Engineer: The target is a DUF3194 domain-containing protein from Thermocladium, with this sequence: MVPLGQERPPAEAELSRIIEIASKATADFIVSKVPRDFLEGFNVNIEVMDPQSLLISVDVDVEVTDGDAKSLADEASQYCLNILDSLISMHLRGQLDGRSDSEIIGSIQEESRGSGGSSPKP

The starting antibody Fv, numbered sequentially along each chain, is: VH: EVQLVESGGGLVQPGGSLRLSCAASGFSLSIYEMHWVRQAPGKGLEWVAYIRTSYGSISYADSVKGRFTISADTSKNTAYLQMNSLRAEDTAVYYCARLVRHHGRLLLPFYWGQGTLVTVSS VL: DIQMTQSPSSLSASVGDRVTITCRASQSISKLLAWYQQKPGKAPKLLIYSASTLLSGVPSRFSGSGSGTDFTLTISSLQPEDFATYYCQQGYTYPLTFGQGTKVEIK

Computed backbone of the complex, before any changes:
């Protein structure tokens, strides 16, 4: 049960799980955006600067043979931050327990389809 | 543990040259933006330059453009600031900082070194 | 470039006083503003990011507010360790720019 009137950041183990899920979802996002033959590699770095205030930094590095690597990396970084927000919200509501990482990712992707095209765009 | 250590400051005559170093540990310098920020005695903070080697991104403040060159050696995990044609107004403590990117595209110099003093005087 | 103008440039106050520092951006920066504390001989220390969010370990007597162009840092009851210089910093766009600083001195 989510405590009313109290908000606490996730415990260290729970935050680690959230980061792993976000990293995987972001990797899937990057792979979905680039033809297989064009993607030479990528790295998703998620760093918790302050767990109490939830200051989280995301840095993505993408290497492609053709295309705008920096633009894709920036987009993936924002996607990752949005996924992290969703996961933290689900954690506070007790919605991560007893579910696989794949189930959780799937439910977030379903929710973000309704709002994914409404964010500020280039 | 992230650490940034500046070195190379000292006393130099106007028109002279000096090279500052920023040795990084606890992370790979190549995938982050490294910034130089200076502070003249009794004055505020002034951004000077940044580098991100993974995308070849470099930028300078107008006040130093053409006189200062920022570079990095990823094999030594060290950033450098080559300062030429030094002027009295370049007298300052020079800090290096690692940038953090947070939700909403907040640009935040989070990790700072201890600073190194450059004095430009006859 | 976005100019950040702090006010006042210095102030004298006693322990227990309420201190208010303002920062104005030359254009809207949304809430993309940070406040730093700096003591002599030390690098700046982050207090507040995103205009109003306190970093952990920062005393609750510090608060930040504002959006757009006008921002405020408040210390509700000044303590001896709070005598320092305070800077705002816009994190909205390159180049990163700082306010001129506000030196808080003991009266």
């Amino acid at each position: 049960m989510v405590p009313l009137g109290q908000e606490r950041p996730p415990a260290e183990a729970e935050l680690s799980r959230i980061i792993e899920i976000a990293s995987k979802a972001t990797a899937d996002f990057i792979v979905s955006k680039v033809p297989r033959d064009f993607l030479e590699g990528f790295n998703v770095n998620i760093e918790v600067m302050d767990p109490q205030s939830l200051l989280i930094s995301v840095d993505v590095d993408v290497e492609v043979t053709d295309g705008d690597a920096k633009s894709l990396a920036d987009e993936a970084s924002q996607y990752c931050l949005n996924i992290l927000d969703s996961l933290i919200s689900m954690h506070l509501r007790g919605q991560l327990d007893g579910r696989s990482d794949s189930e959780i990712i799937g439910s977030i992707q379903e929710e973000s389809r309704g709002s994914g095209g409404s964010s500020p765009k280039p | 543990e992230v650490q940034l250590v500046e070195s190379g400051g000292g006393l130099v005559q106007p028109g002279g040259s000096l090279r500052l170093s920023c040795a990084a540990s606890g992370f790979s310098l190549s995938i982050y933006e490294m910034h130089w920020v200076r502070q003249a005695p009794g004055k505020g903070l002034e951004w000077v330059a940044y580098i991100r080697t993974s995308y070849g991104s470099i930028s300078y403040a107008d006040s130093v453009k053409g006189r200062f060159t920022i570079s990095a050696d990823t094999s030594k995990n060290t950033a450098y600031l080559q300062m030429n044609s030094l002027r009295a107004e370049d007298t300052a403590v020079y800090y290096c900082a690692r940038l953090v990117r947070h939700h909403g595209r907040l640009l935040l110099p989070f990790y700072w070194g201890q600073g190194t003093l450059v004095t430009v005087s006859s | 470039d976005i100019q950040m103008t702090q006010s006042p440039s210095s102030l004298s106050a006693s322990v227990g006083d309420r201190v208010t520092i303002t920062c104005r951006a030359s254009q809207s920066i949304s809430k993309l503003l940070a406040w730093y504390q700096q003591k002599p001989g030390k690098a700046p220390k982050l207090l507040i990011y995103s205009a109003s969010t306190l970093l952990s370990g920062v005393p609750s007597r510090f608060s930040g507010s504002g959006s757009g162009t006008d921002f405020t840092l408040t210390i509700s009851s000044l303590q001896p360790e709070d005598f320092a210089t305070y800077y705002c910093q816009q994190g909205y766009t390159y180049p990163l720019t700082f306010g001129q600083g506000t030196k808080v001195e003991i009266k």

Analyst: All structures and outcomes here come from computation rather than experiment.

Engineer: Take heavy-chain R101I with light-chain L55Y. Does this mutant retain, exceed or fall short of the starting design's predicted binding?

Analyst: R101 forms a salt bridge with target D59 and a backbone hydrogen bond to target S57, while light-chain L55 rests against target D50. The mutant falls short in the prediction. Tyrosine still meets D50, but isoleucine has only a backbone bond with target V58. Losing the charge pair may matter, though the edits aren't separated. The starting sequence remains the working design.

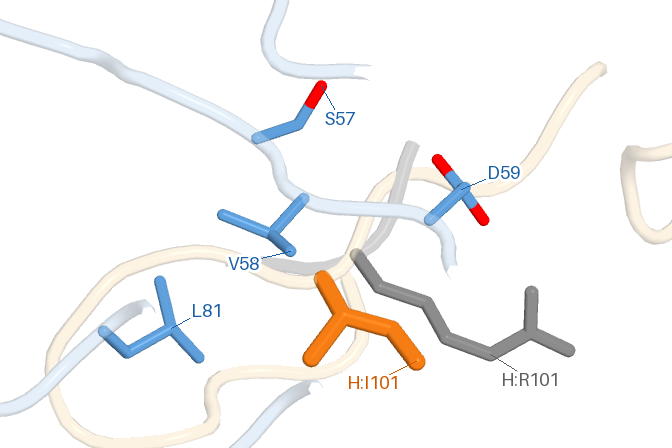
Heavy-chain R101I beside target S57, V58 and D59, with the old side chain gray, the new one orange and target residues blue. Each close-up shows one of several predicted models, with close polar atoms joined by dashes; only those that persist from model to model count as bonds in the text.

Engineer: How does predicted binding shift, if at all, with heavy-chain H103L?

Analyst: H103, in CDR-H3, hydrogen-bonds to target D85. Predicted binding shifts upward. Leucine packs against target L81 and forms a backbone hydrogen bond with target I56, while heavy-chain R52 gains salt bridges to target D59 and D61. A nonpolar side chain probably suits this greasy stretch of helix. H103L enters the working design.

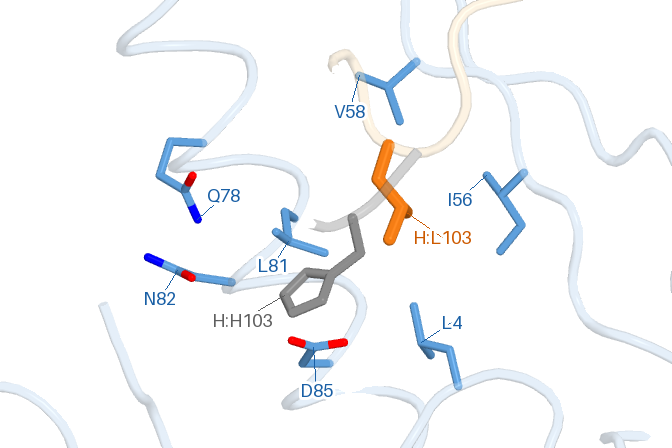
Heavy-chain H103L among target I56, L81 and D85.

Engineer: Is heavy-chain R52F with R98L worth pursuing for binding?

Analyst: R52 pairs with target D59 and D61, and R98 with target E47. No, it is predicted to bind far worse. The complex can't be placed reliably, so new contacts are unknown. Removing positive charges facing acidic strands is a plausible cause.

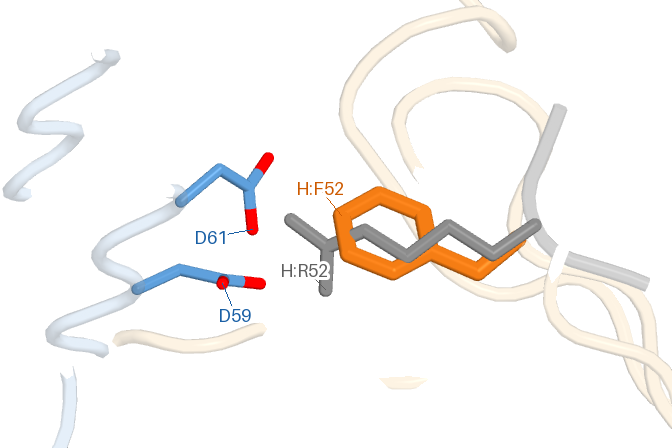
Heavy-chain R52F, laid onto the earlier design's pose, near target D59 and D61.

Engineer: What happens to modelled affinity with heavy-chain R52H and L108V?

Analyst: R52 has those same salt bridges, and L108 only grazes target L55. Modelled affinity falls sharply, again without a trustworthy pose. Histidine is shorter than arginine and mostly neutral, so it may be a poor partner for the aspartates, but the valine could contribute too.

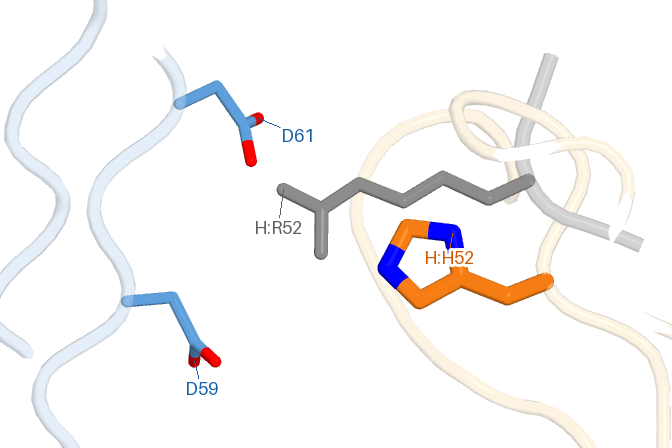
Heavy-chain R52H near target D59 and D61.

Engineer: Evaluate heavy-chain I31S with P109F against the working design.

Analyst: I31, in CDR-H1, brushes target N43 and D61, and P109 has no consistent target contact. The mutant is predicted to outperform it by a wide margin. Serine hydrogen-bonds to D61, and heavy-chain R52 now bonds to the target's V60 backbone and pairs with its D74. A small hydroxyl plausibly suits this polar surface. Phenylalanine makes no lasting target contact, though it might reshape CDR-H3. Neither edit can take sole credit, and both join the working design.

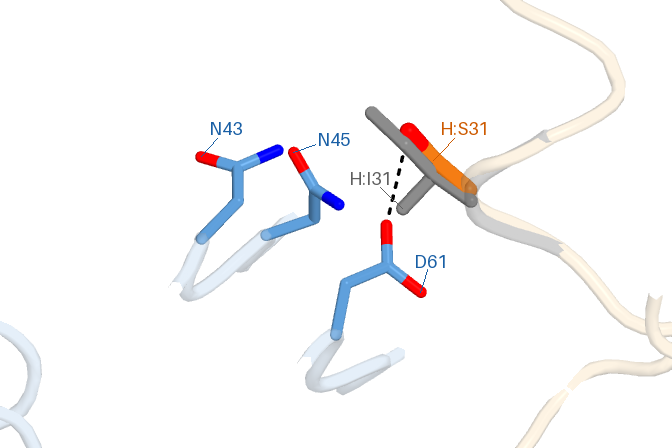
Heavy-chain I31S near target N43, N45 and D61, with the old binder laid onto the new pose.

Engineer: Is heavy-chain R52I with Y111G expected to increase affinity?

Analyst: R52 holds target V60 and D74, and Y111 lies against target M49. No, a large decrease is expected. Neither replacement keeps a steady hold on the target, and heavy-chain R98 loses its salt bridge to target E47. Stripping away polar bonds and aromatic packing together probably loosens the interface.

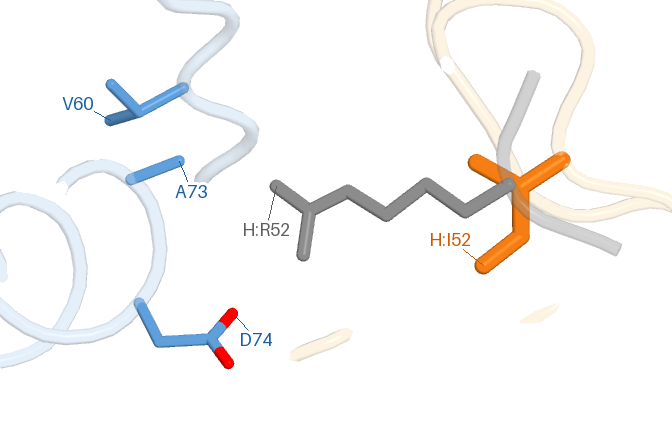
Heavy-chain R52I near target V60, A73 and D74.

Engineer: Does heavy-chain S30V with Y55T retain, exceed or fall short of the working design's predicted binding?

Analyst: S30 skims target D61. Y55, in CDR-H2, hydrogen-bonds to the backbone of target V60 and V62 and packs against helix residues A69, K70 and A73. Predicted binding falls short. Valine has no stable contact, and threonine only rests on D61. It looks too short to span strand and helix, although the edits come together.

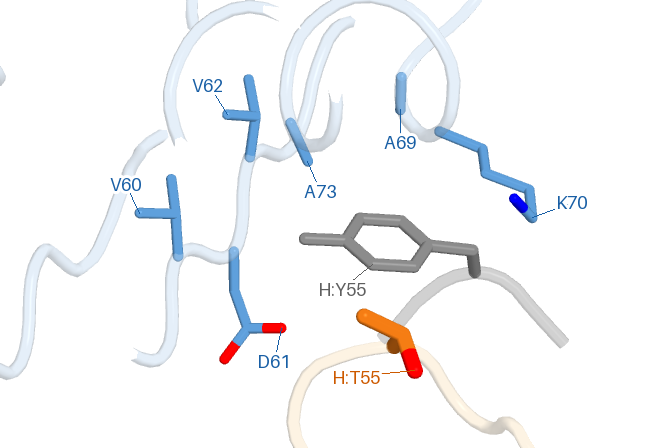
Heavy-chain Y55T with target V60, D61, V62, A69, K70 and A73.

Engineer: How does predicted binding shift with heavy-chain Y55M alone?

Analyst: The tyrosine makes the strand and helix contacts just described. The prediction shifts downward. Methionine also settles on target D61, without the backbone bonds or helix packing. This isolates the position and suggests that a long nonpolar chain can't replace the ring and its hydroxyl.

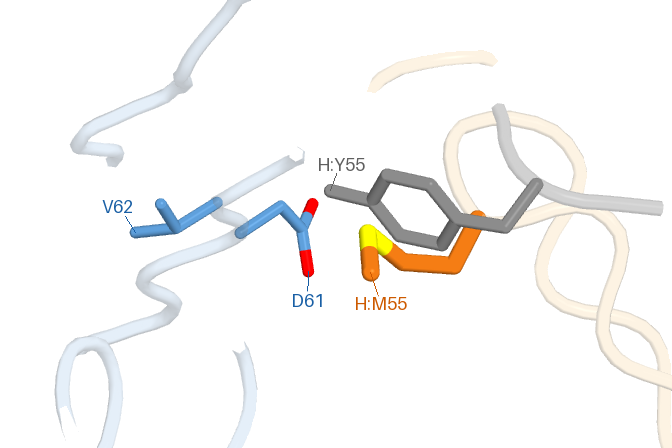
Heavy-chain Y55M near target D61 and V62, with the old binder laid onto the new pose.

Engineer: Is heavy-chain L99I with F110N worth pursuing?

Analyst: L99 has only a glancing contact with target S57, while F110 covers target M49 and L55. No, its computed binding is much weaker. Isoleucine remains peripheral, and asparagine keeps M49 but loses L55. A small polar amide probably covers this hydrophobic patch poorly, though the isoleucine may also disturb the loop.

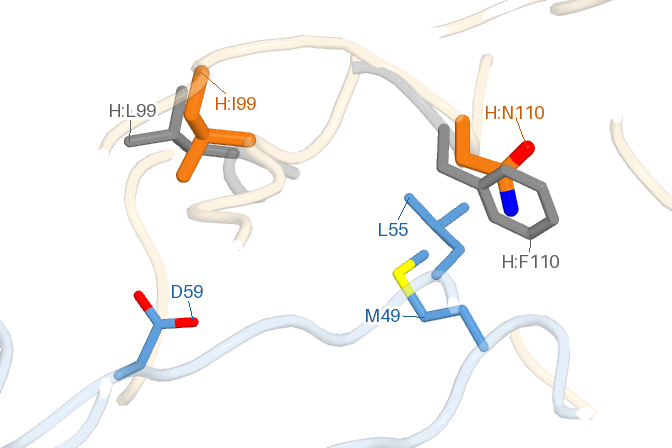
Heavy-chain F110N and L99I near target M49, L55 and D59.

Engineer: What happens to predicted affinity with heavy-chain R101T?

Analyst: In the working design, R101 makes backbone hydrogen bonds with target S57 and V58 and lies along target L81. Predicted affinity falls steeply. Threonine keeps only the V58 bond. Arginine's long side chain seems to matter for reaching the helix, and perhaps for seating the loop against the strand.

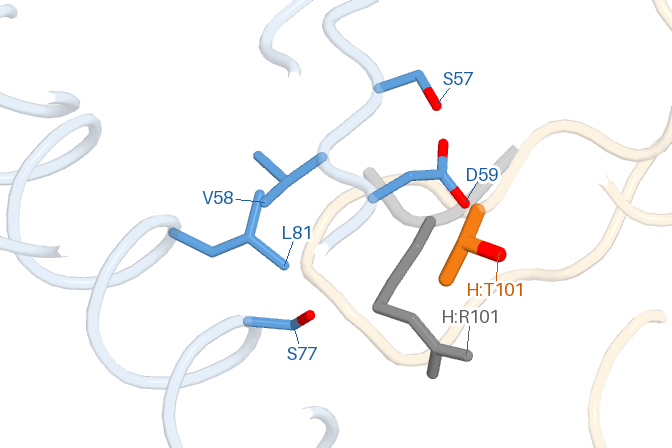
Heavy-chain R101T with target S57, V58 and L81.

Engineer: Evaluate light-chain L54H against the working design.

Analyst: This CDR-L2 leucine scarcely reaches target S53. The mutant probably matches the working design in predicted binding. Histidine is just as marginal, which may explain the indifference. The edit isn't kept.

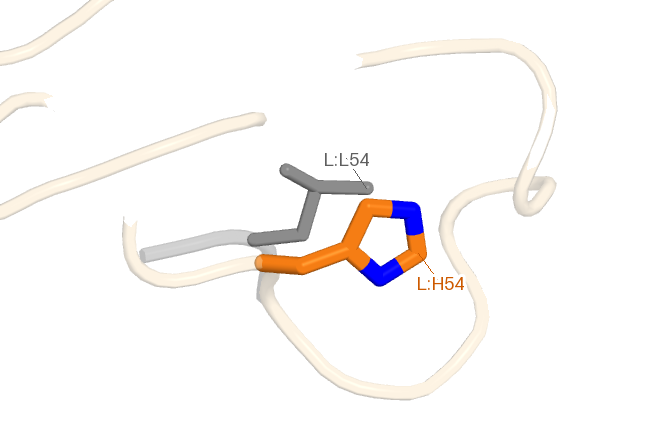
Light-chain L54H, with no target residue close enough to draw.

Engineer: Is heavy-chain S30Y with light-chain S56K expected to increase affinity?

Analyst: S30 sits at the fringe of target D61. S56 hydrogen-bonds to target D50 through both backbone and side chain, and touches target Q52. No, a marked decrease is expected. Tyrosine gains a hydrogen bond to target E63. Lysine keeps the backbone bond and Q52 contact, but loses the side-chain bond and forms no salt bridge. Serine's short reach may fit D50 better, or the bulky tyrosine may be responsible.

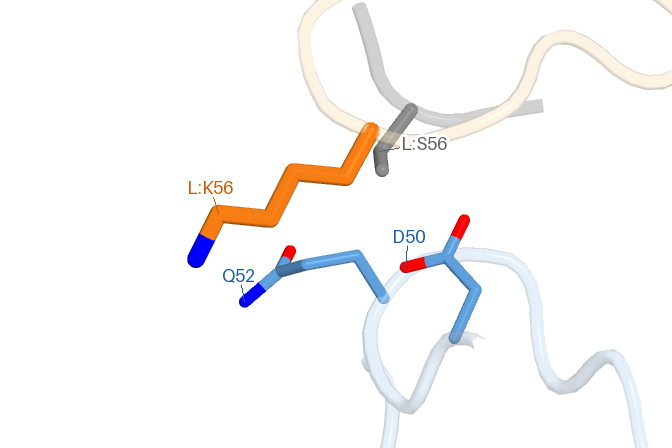
Light-chain S56K beside target D50 and Q52.

Engineer: Does heavy-chain H102F with L103Y retain, exceed or fall short of the working design's predicted binding?

Analyst: H102 nestles against target L55 and I56 and hydrogen-bonds to the I56 backbone. L103 now touches target L84 and D85. The mutant falls far short in the prediction, and its placement is too uncertain to read contacts from. Phenylalanine lacks histidine's hydrogen-bonding nitrogens, and the larger rings may crowd the space between strand and helix.

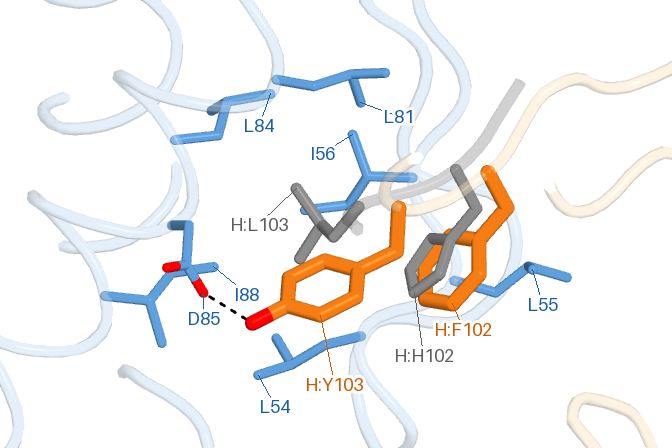
Heavy-chain L103Y and H102F near target L55, I56, L81, L84 and D85.

Engineer: How does modelled binding shift with heavy-chain Y55E and R98H?

Analyst: Y55 links the target's V60 and V62 backbone to its helix, and R98 pairs with target E47. Modelled binding shifts far downward. Glutamate lands close to the like-charged target D61, and histidine merely brushes target M49. Repulsion and the missing salt bridge probably add to the cost of losing tyrosine.

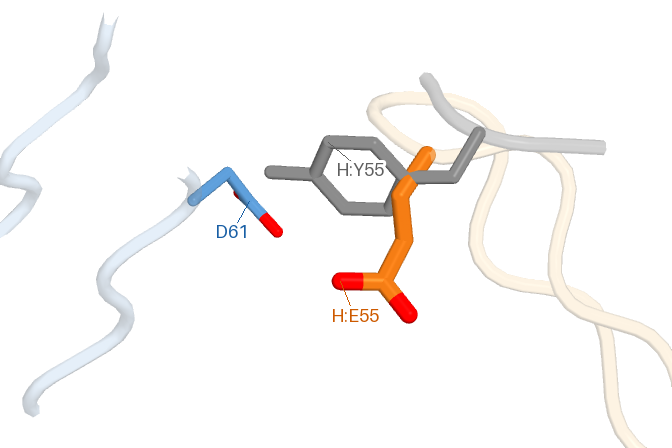
Heavy-chain Y55E near target D61, with the old binder laid onto the new pose.

Engineer: Is heavy-chain R101Y worth pursuing?

Analyst: The arginine contacts target S57, V58 and L81. No, it is predicted to bind much worse. Tyrosine keeps V58 and L81 and adds a hydrogen bond to target Q78, but the S57 bond goes, as does heavy-chain H102's bond to target I56. So reaching the helix isn't enough. Isoleucine, threonine and tyrosine all lack the S57 bond and the positive charge, suggesting that arginine's flexibility or charge helps seat the loop.

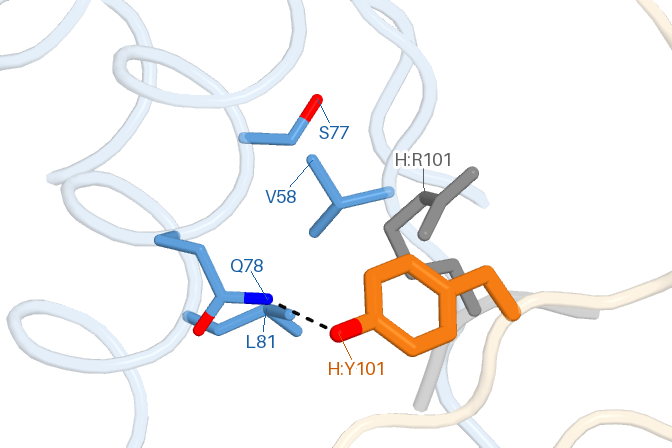
Heavy-chain R101Y with target V58, S77, Q78 and L81.

Engineer: What happens to computed affinity with heavy-chain S57D and L103F?

Analyst: Heavy-chain S57 leans on target K70, and L103 on target L84 and D85. Computed affinity falls. Aspartate gains a salt bridge with K70, and phenylalanine packs against target L81, L84 and I88. These contacts look favorable and don't explain the decline.

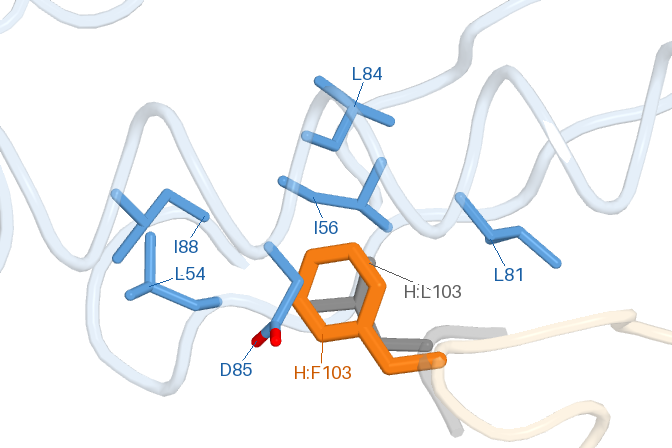
Heavy-chain L103F among target I56, L81, L84, D85 and I88.

Engineer: Evaluate light-chain Y49E with L55P against the working design.

Analyst: Framework residue Y49 hydrogen-bonds to and packs against target S53 and L55. Light-chain L55 touches target D50 and L55. Predicted binding is about the same. Glutamate keeps only packing on target L55, and proline makes faint contact with target D50 and S53. Heavy-chain L103 gains contact with target I56, which might compensate, but other heavy-chain contacts disappear, so the reason is unclear. Neither edit is kept.

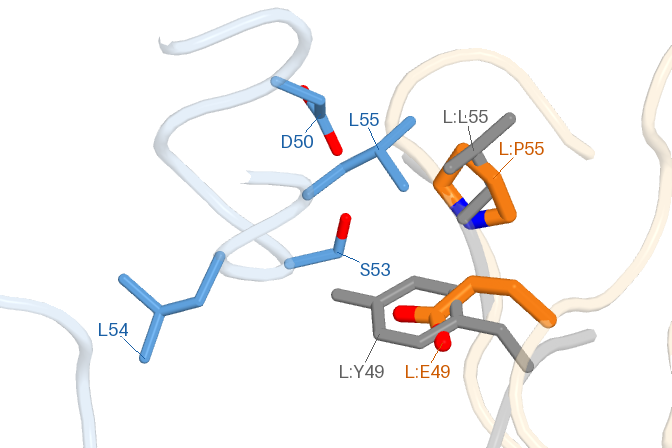
Light-chain Y49E and L55P near target D50, S53, L54 and L55.

Engineer: Which design is best overall?

Analyst: The one carrying heavy-chain I31S, H103L and P109F. It is predicted to bind far better than the start, with a confidently modelled interface. Its sequence is: VH: EVQLVESGGGLVQPGGSLRLSCAASGFSLSSYEMHWVRQAPGKGLEWVAYIRTSYGSISYADSVKGRFTISADTSKNTAYLQMNSLRAEDTAVYYCARLVRHLGRLLLFFYWGQGTLVTVSS VL: DIQMTQSPSSLSASVGDRVTITCRASQSISKLLAWYQQKPGKAPKLLIYSASTLLSGVPSRFSGSGSGTDFTLTISSLQPEDFATYYCQQGYTYPLTFGQGTKVEIK

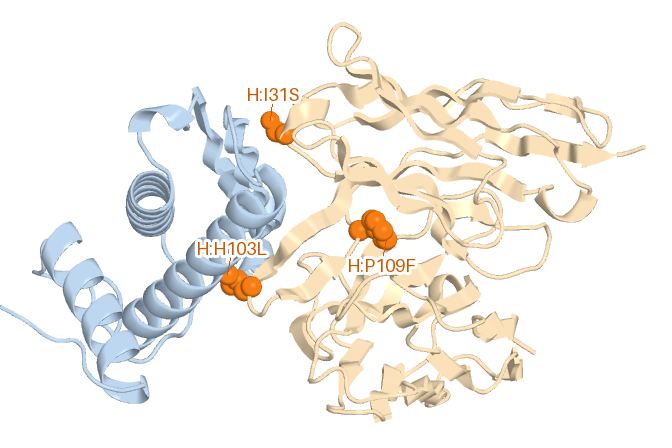
The final complex, with the target pale blue, the binder pale orange and side chains that differ from the start as orange spheres.

Engineer: What does this target want from a binder?

Analyst: The predictions favor a heavy chain that hydrogen-bonds along the target's strand from I56 to V62 while reaching the neighboring helix. The clearest evidence, from single edits, is for arginine at heavy-chain 101, tyrosine at 55 and leucine over histidine at 103.

Paired edits suggest keeping heavy-chain R52 and R98 opposite target D74 and E47, H102 against the target's I56 backbone, and aromatic F110 and Y111 over its hydrophobic patch around M49. They also favor a small hydroxyl at heavy-chain 31, facing target D61, though only in company with F109. On the light chain, S56 may be worth keeping against target D50, while positions 49, 54 and 55 appear more tolerant.

The predictions argue against removing those arginines, placing negative charge near target D61, or shrinking the aromatic contacts. Larger rings at heavy-chain 102 and 103 also look risky, and an added hydrogen bond or salt bridge doesn't by itself mean better predicted binding.